# Reading the interface between a minibinder and a Thiothrix protein

The target is an Ig-like domain-containing protein from Thiothrix, and the sequence shown may be just one domain of it.

Target sequence: MKKFNLTALTAAVLMTGSLFASSGAMASAASEKDGVTAGTACKAYSSSSEGSLKADWSTVKASSAVWVHCPGAGVTPATATNLDVTFNLEIPVDATTDVYNCYVAEQSATGSTRKVAWKAGSDAGPTAAIVDTSTAAFVGSTATAPLTYTGGCKLGAKHMLHSVIVK

The starting binder is a helical minibinder of 64 residues: AEEAILLDQLEMLFFMGPRSEPETVRENLAYIRERLEELRRDGAPVEGLDKIDEAERYYRERFV

Co-folded model of the target and the binder:
């Protein structure tokens, strides 16, 4: 009996996707060069709100609503205009808000913000907020016009930020 | 949920705006206003329109 079942076709598609991951050794190599930052590397926007942040190893937890900013580890001139910056959040179901809002900013060497990319939504539980910079008109850092990159999120009370991954 | 997101973005703009390029501030304020106006036209109660008016006045004064 001849059967070409959907499960086998789906597995072939997944194997093709795995081949792309394997063929993307350059993408895996770029992934191996990605910057990974613990959430505890992020700081509150002001010293008065820093008391809202509690470190738990690599995770930072907010006791009250606070904007945090994070270093842009892993951003290179070749990647700055087409990054996916993942903020690995956790939003407990008993938090007073399920809204998240994250950004990545391209800034001058002297800290002037040039452009901003945003990602916002509503979710509960583990949440990956992915800021895609390709639509933000970033120009990328060069030797003659150096730029820096930072990211951040608004953390509601009880929200956690586990890590930031720059790809 | 969308109004809360826009108000949070406006708050961040106040933090970064004084050190931002004027065009970037104008672009983000215009975006926030457009989205708030869409919510109002869709019948949502929108308190954020007063806040966007205040922000626009503040930055207009800084960039003149």
């Amino acid at each position: 009996m001849k059967k070409f079942n959907l499960t086998a076709l789906t597995a072939a598609v997944l194997m093709t996707g795995s081949l792309f991951a394997s063929s993307g050794a350059m993408a895996s190599a770029a992934s191996e060069k990605d910057g990974v930052t613990a959430g505890t590397a992020c700081k509150a926007y002001s010293s008065s709100s820093e008391g809202s942040l509690k470190a738990d190893w690599s995770t930072v937890k907010a006791s009250s609503a606070v904007w945090v900013h994070c270093p842009g580890a892993g951003v290179t001139p070749a990647t700055a205009t087409n990054l996916d910056v993942t903020f690995n959040l956790e939003i407990p179901v008993d938090a007073t808000t399920d809204v998240y809002n994250c950004y990545v900013a391209e800034q001058s060497a002297t800290g002037s913000t040039r452009k901003v990319a945003w990602k916002a939504g509503s979710d509960a539980g583990p949440t990956a907020a992915i800021v895609d910079t390709s639509t933000a008109a970033f120009v990328g850092s060069t030797a003659t016009a150096p730029l820096t990159y930072t990211g951040g999120c608004k953390l509601g009370a009880k929200h956690m930020l586990h890590s930031v991954i720059v790809k | 949920a969308e109004e809360a997101i826009l108000l949070d973005q406006l708050e961040m703009l106040f933090f970064m705006g004084p050190r931002s390029e004027p065009e970037t501030v104008r672009e983000n304020l215009a975006y926030i206003r457009e989205r708030l106006e869409e919510l109002r036209r869709d019948g949502a109660p929108v308190e954020g329109l007063d806040k966007i008016d205040e922000a626009e006045r503040y930055y207009r004064e800084r960039f003149v």

The target site lies mostly on beta strands. It offers aromatic side chains (Trp67, Tyr103, Trp118 and the loop residue Tyr45), small nonpolar ones (Val99, Val116, Ala120) and positive charges (Arg114, Lys115, Lys154). The binder lays its first helix across this surface, runs a loop along target residues 110 to 114, and returns with its second helix beside target Trp118.

All structures and binding effects here are computed and would need confirming by experiment. Each variant is made from, and compared with, the reference: the best design so far, beginning with the starting binder. Substitutions always refer to the binder.

## The first helix and the loop beyond it

Do Met16 to Leu and Thr24 to Val together compromise predicted binding relative to the reference?

Prediction: Yes, they compromise it. In the reference, Met16 rests against target Tyr103 and Val116, while Thr24, in the second helix, hydrogen-bonds to the backbone of target Arg114. Leucine branches and has less reach than methionine, and valine resembles threonine but lacks its hydroxyl. Either could matter, but the variant cannot be placed reliably on the target.

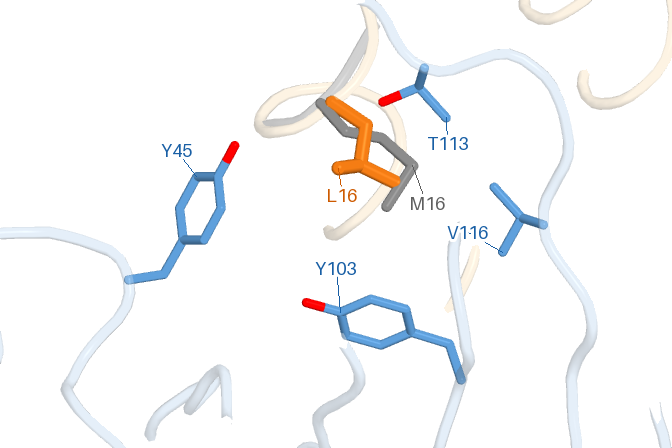
Met16 to Leu near target Tyr45, Tyr103, Thr113 and Val116, with the old side chain in gray, the new one in orange and target residues in blue. Dashes in these pictures mark polar contacts in a single prediction; only those that persist from model to model count as bonds in the text.

Suppose someone swaps the loop residue Arg19 to Glu. Is that an upgrade for predicted binding?

Prediction: No, a downgrade. Arg19 hydrogen-bonds to the backbone of target Thr110 and lies against Gly111, while its own backbone bonds to target Ser112 and Thr113. The variant's position is uncertain, but glutamate is shorter and cannot donate hydrogen bonds as arginine does, so it probably secures the loop less well.

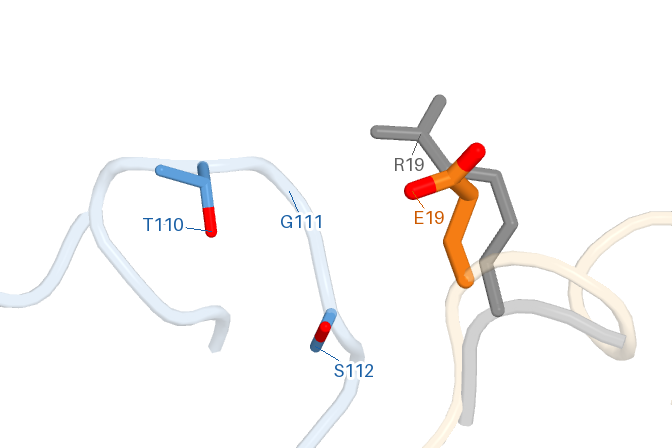
Arg19 to Glu beside target Thr110, Gly111 and Ser112.

Should Ile5 to Met with Glu11 to Val be considered a gain-of-binding variant?

Prediction: No, it is expected to lose a great deal of binding, and no dependable bound structure emerges. Ile5 fits against target Val99, Ala120 and Gly121, and Glu11 hydrogen-bonds to target Trp67 and forms a salt bridge with Lys154. Methionine is floppier than isoleucine, and valine can make neither polar bond. Their effects cannot be separated.

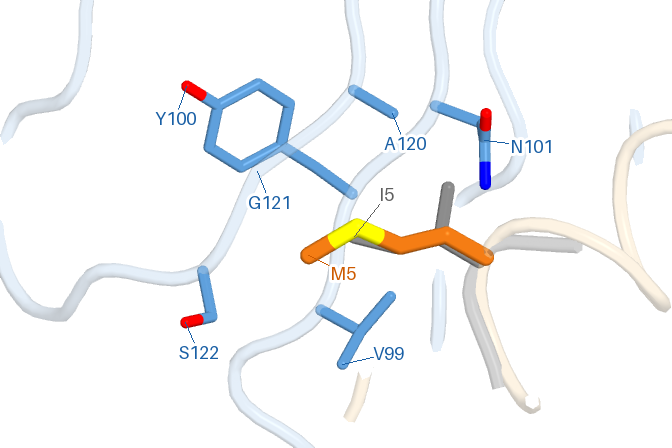
Ile5 to Met among target Val99, Asn101, Ala120 and Gly121.

## Both helices and the target's aromatic rings

In which direction do Ala1 to Ser and Tyr31 to Arg shift predicted affinity?

Prediction: Upward; affinity likely rises, and this variant becomes the reference. Ala1, at the binder's tip, grazes target Val99 and Ser122, whereas Ser1 makes no lasting contact. In the second helix, Tyr31 has no stable partner, but Arg31 just reaches target Trp118. Arginine can interact favorably with aromatic rings, although so faint a touch hardly explains the gain, and neither substitution is tested alone. Binder Arg19 also loses its contact with target Gly111.

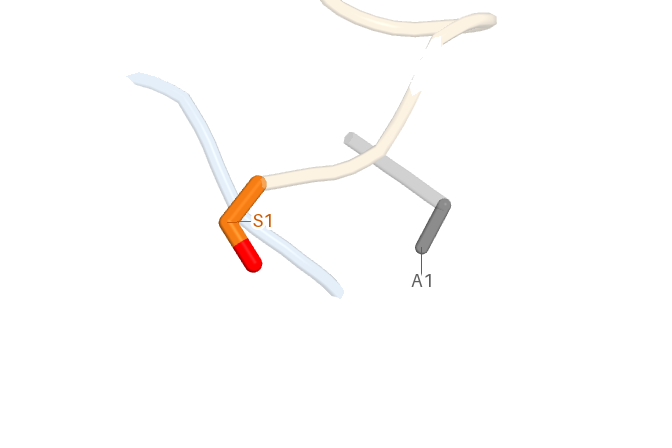
Ala1 to Ser, with the old binder overlaid on the new pose and no target residue near enough to draw.

Is the variant with Phe15 to Leu and Asn28 to Arg better, worse or the same as the reference in predicted binding?

Prediction: Much worse. In the first helix, Leu15 keeps the contacts that Phe15 makes with target Tyr45 and Trp67. In the second, Asn28 hydrogen-bonds to target Trp118, while the larger Arg28 only leans on it. The missing hydrogen bond is a plausible cause, though this pair alone cannot establish that.

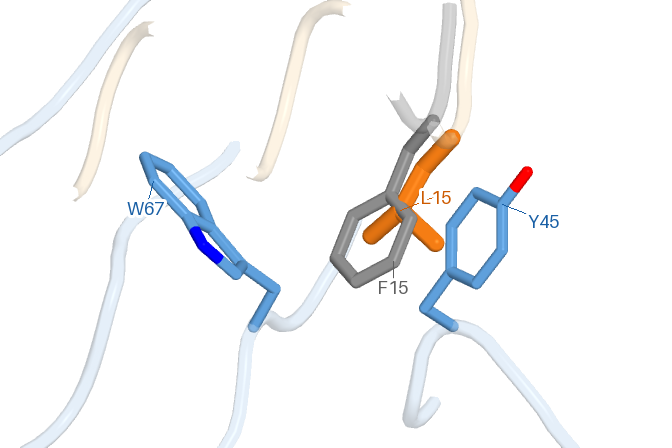
Phe15 to Leu next to target Tyr45 and Trp67.

Does Phe15 to Leu by itself compromise predicted binding?

Prediction: No, it roughly matches the reference, which stays in place. Leucine still covers target Tyr45 and Trp67. The backbone hydrogen bond from position 15 to Tyr45 disappears, while one appears between binder Asp8 and target Trp67. A nonpolar side chain without a ring seems sufficient here, which points to Arg28 as the main trouble in the previous variant.

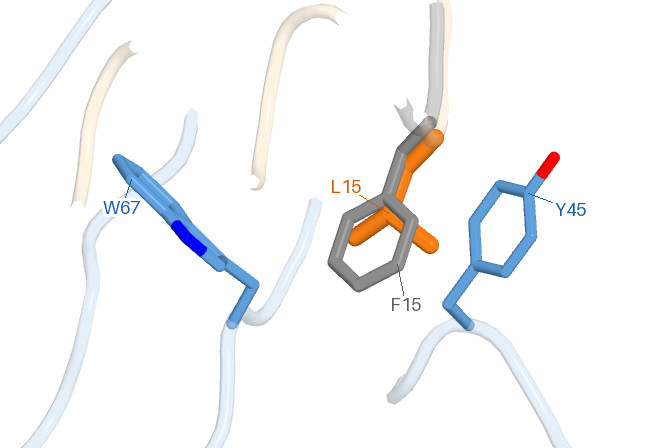
Phe15 to Leu as a single substitution, with target Tyr45 and Trp67.

Suppose Ser20 to Arg and Arg31 to Gln go in together. Is that an upgrade for predicted binding?

Prediction: No, a large downgrade. Ser20, in the loop, only skims target Ser112 and Thr113, and Arg31 only skims Trp118. A bulky arginine might crowd the loop, and glutamine removes the charge beside the tryptophan ring. With no trustworthy placement for the variant, both ideas remain guesses.

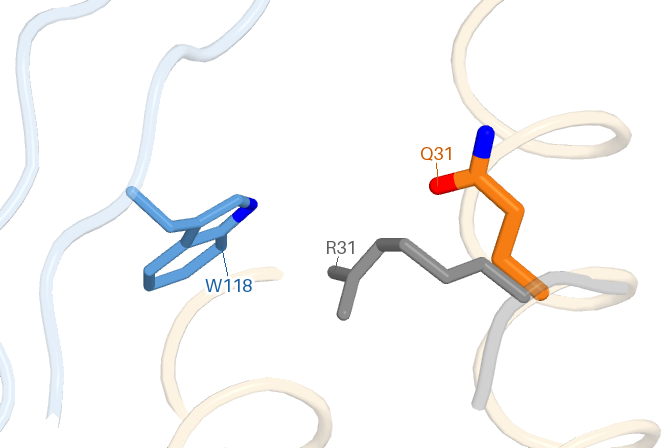
Arg31 to Gln near target Trp118.

Does Glu27 to Gln count as a gain-of-binding variant?

Prediction: No, modelled binding is about neutral, and glutamate is kept. Glu27, in the second helix, forms a salt bridge with target Lys115, whereas the uncharged Gln27 finds no regular partner. The bridge apparently adds little, as is common when water competes for surface charges.

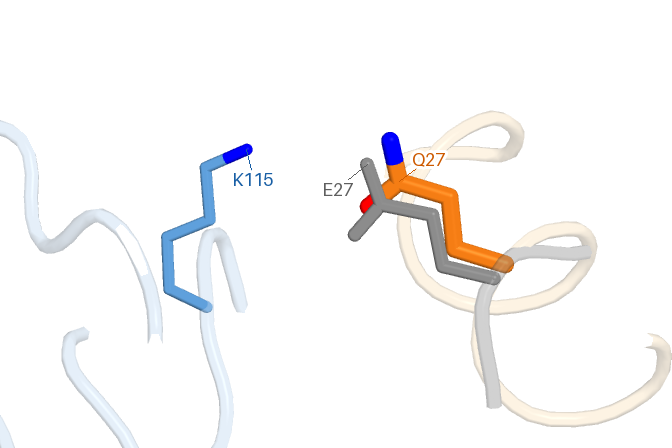
Glu27 to Gln beside target Lys115.

Which way do Leu7 to Arg and Met12 to Leu move predicted affinity?

Prediction: Neither way; affinity is likely unchanged, and so is the reference. Position 7 stays clear of the target with either side chain. Leu12 sits among target Tyr45, Trp67, Tyr103 and Trp118 as Met12 does, suggesting that this aromatic cluster accepts different nonpolar shapes. Binder Asp8 gains a backbone hydrogen bond to target Trp67, while Phe15 loses its bond to target Tyr45 and Met16 leaves target Val116.

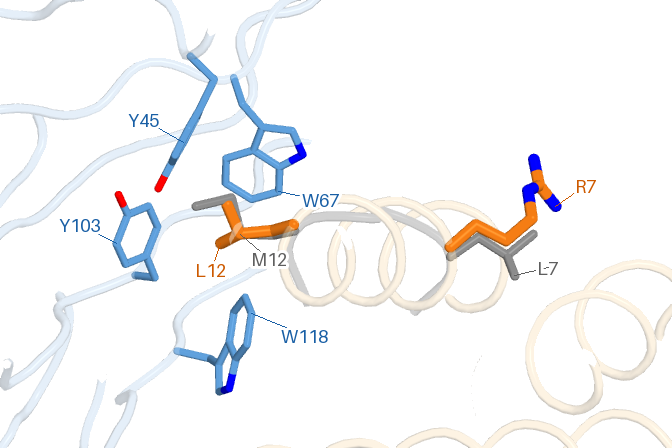
Met12 to Leu and Leu7 to Arg, with target Tyr45, Trp67, Tyr103 and Trp118.

Is Asn28 to Val better, worse or the same for predicted binding?

Prediction: Worse. Valine cannot replace the hydrogen bond from Asn28 to target Trp118, and it makes no lasting contact of its own. Binder Met12 also slips off target Tyr45. Together with the Arg28 result, this suggests that the position calls for a compact polar group able to accept a hydrogen bond from the tryptophan.

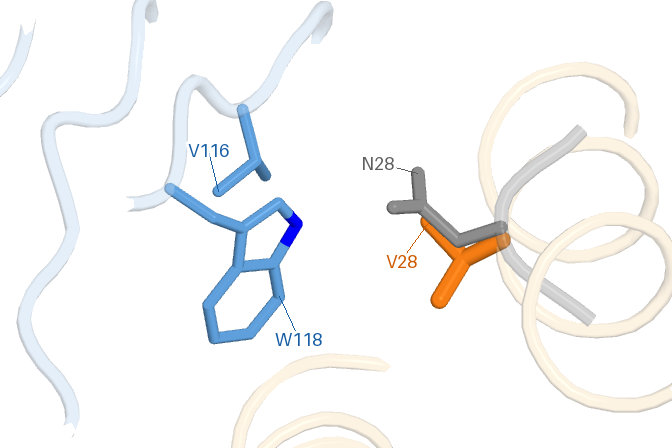
Asn28 to Val near target Val116 and Trp118.

Does Arg31 to Ile compromise predicted binding?

Prediction: Yes, it does. Arg31 brushes target Trp118, but the shorter, branched isoleucine does not stay in touch with the target. This single substitution shows that position 31 matters more than its light contact implies, perhaps through arginine's reach or charge.

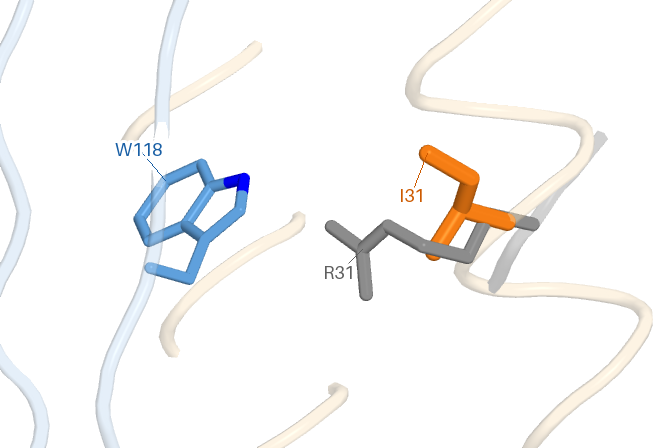
Arg31 to Ile near target Trp118.

Suppose the first helix takes Asp8 to Thr and Met16 to Val. Is that an upgrade for predicted binding?

Prediction: No, a severe downgrade, with no reliable bound arrangement. Threonine cannot keep the salt bridge between Asp8 and target Lys154, and valine may be too short to cover target Tyr103 and Val116 as Met16 does. Both new residues also branch close to the backbone, which tends to suit helices poorly. The loss cannot be assigned to either one.

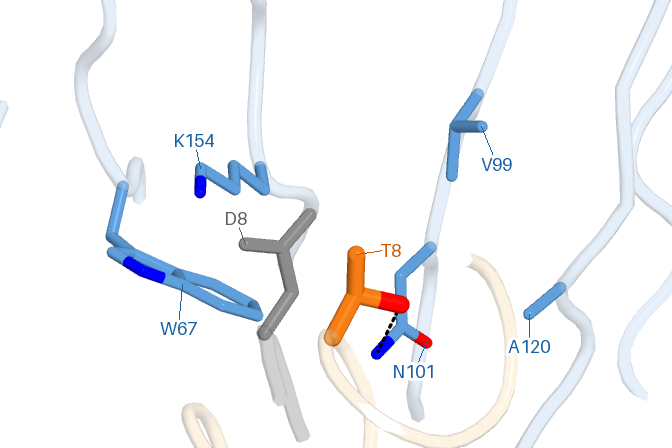
Asp8 to Thr with target Trp67, Val99, Asn101, Ala120 and Lys154.

Should Phe15 to Leu with Arg31 to Gln be considered a gain-of-binding variant?

Prediction: No, it loses modelled binding. Leu15 still touches target Tyr45, but without the backbone hydrogen bond or the contact with Trp67, and Gln31 falls away from target Trp118. Since Leu15 alone is about neutral, losing Arg31 is the likelier cause, in keeping with the isoleucine result.

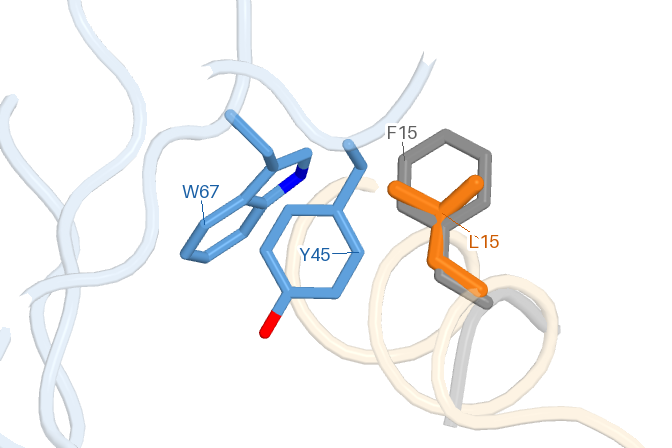
Phe15 to Leu beside target Tyr45 and Trp67, with the old binder overlaid on the new pose.

## The middle of the first helix and its surroundings

In which direction does Met12 to Pro shift predicted affinity?

Prediction: Upward; affinity likely rises, and this is the new reference. Pro12 retains target Trp67 and Trp118 but gives up Tyr45 and Tyr103. Elsewhere, binder Arg31 settles more firmly on Trp118 and Asp8 gains a backbone hydrogen bond to Trp67. Binder Glu11 loses its polar bonds to target Trp67 and Lys154, and Met16 leaves target Val116.

Proline usually disrupts helices, but its ring can stack well against aromatic side chains, and a slight reshaping of the helix might seat the binder better. That is an inference, since the contacts show losses as well as gains.

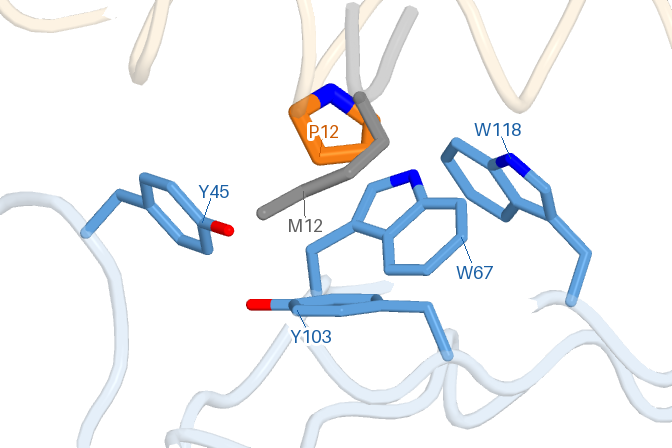
Met12 to Pro among target Tyr45, Trp67, Tyr103 and Trp118.

Is the variant with Glu11 to Lys and Tyr59 to Phe better, worse or the same in predicted binding?

Prediction: Better, so both substitutions join the reference. Glu11 by now merely rests on target Trp67, while Lys11 lies against both Trp67 and Tyr45. Binder Pro12 regains target Tyr103 and Phe15 reaches target His69, although Asp8 loses its backbone bond to Trp67. Lysine's long chain and positive tip plausibly suit these rings. Position 59, in the third helix, is away from the target before and after, but an indirect contribution cannot be excluded.

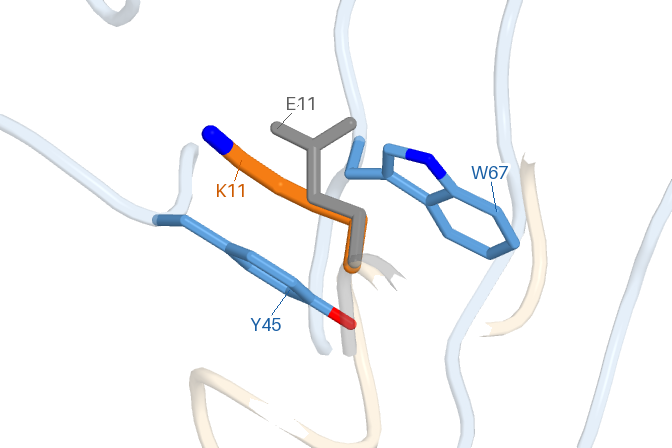
Glu11 to Lys beside target Tyr45 and Trp67.

Do Leu13 to Gln and Arg31 to Met compromise predicted binding?

Prediction: Yes, badly, and the variant has no well-defined position on the target. In the reference, Leu13 and Arg31 both press on target Trp118, each from its own helix. Glutamine makes one contact polar and methionine takes the charge from the other, so the pair may loosen the hold on this ring, in unknown proportions.

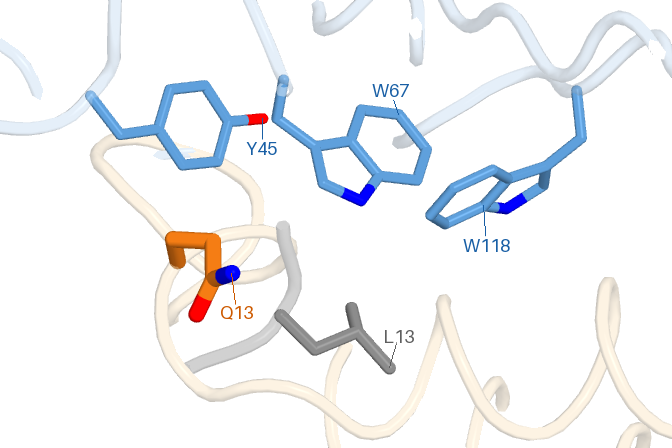
Leu13 to Gln with target Tyr45, Trp67 and Trp118, the variant overlaid on the earlier design's pose.

Suppose someone introduces Lys11 to Gln and Glu27 to Val. Is that an upgrade for predicted binding?

Prediction: No, a downgrade. Gln11 keeps target Trp67 but misses Tyr45, and binder Phe15 loses target His69. Val27 trades the salt bridge with target Lys115 for a glancing touch on Ala137. That bridge seemed dispensable earlier, which casts suspicion on position 11, although valine may carry a cost that glutamine at 27 does not.

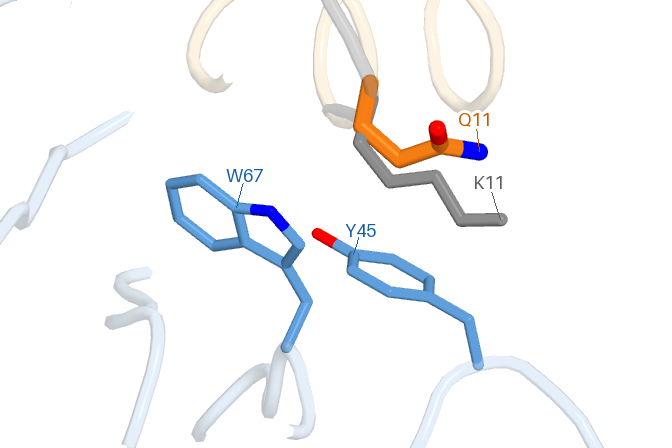
Lys11 to Gln next to target Tyr45 and Trp67.

## The interface as a whole

The best design carries Ala1 to Ser, Glu11 to Lys, Met12 to Pro, Tyr31 to Arg and Tyr59 to Phe. Its modelled interface is confident, and it is predicted to bind far better than the starting binder.

Final sequence: SEEAILLDQLKPLFFMGPRSEPETVRENLARIRERLEELRRDGAPVEGLDKIDEAERYFRERFV

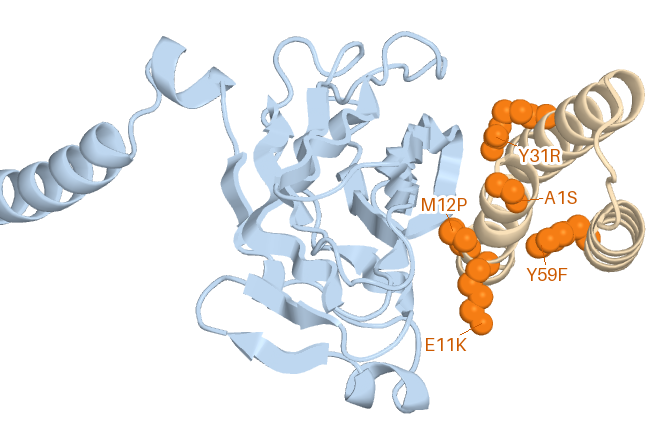
The final complex, with the target in pale blue, the binder in pale orange and side chains that differ from the start as orange spheres.

The predictions favor a binder that fits closely around the target's aromatic rings. Against target Tyr45, Trp67, Tyr103 and Trp118, they prefer proline at binder position 12 to methionine. Position 15 takes phenylalanine, with leucine tolerated in an earlier reference, and lysine appears to suit position 11 once Pro12 is present. Around target Trp118, they favor the hydrogen-bonding Asn28 and the long, positive Arg31, alongside the nonpolar Leu13.

In the loop, they favor Arg19 against target residues 110 to 113. Other binder residues worth keeping are Ile5 on target Val99 and Ala120, Asp8 paired with target Lys154, Met16 (against target Thr113 in the final model) and Thr24 bonded to the backbone of target Arg114. The evidence for these and for Leu13 comes only from paired substitutions.

The predictions argue against glutamate at 19, valine or arginine at 28, and isoleucine or probably glutamine at 31. They leave more freedom at position 7, and at 27, where glutamine serves about as well as the salt-bridging glutamate.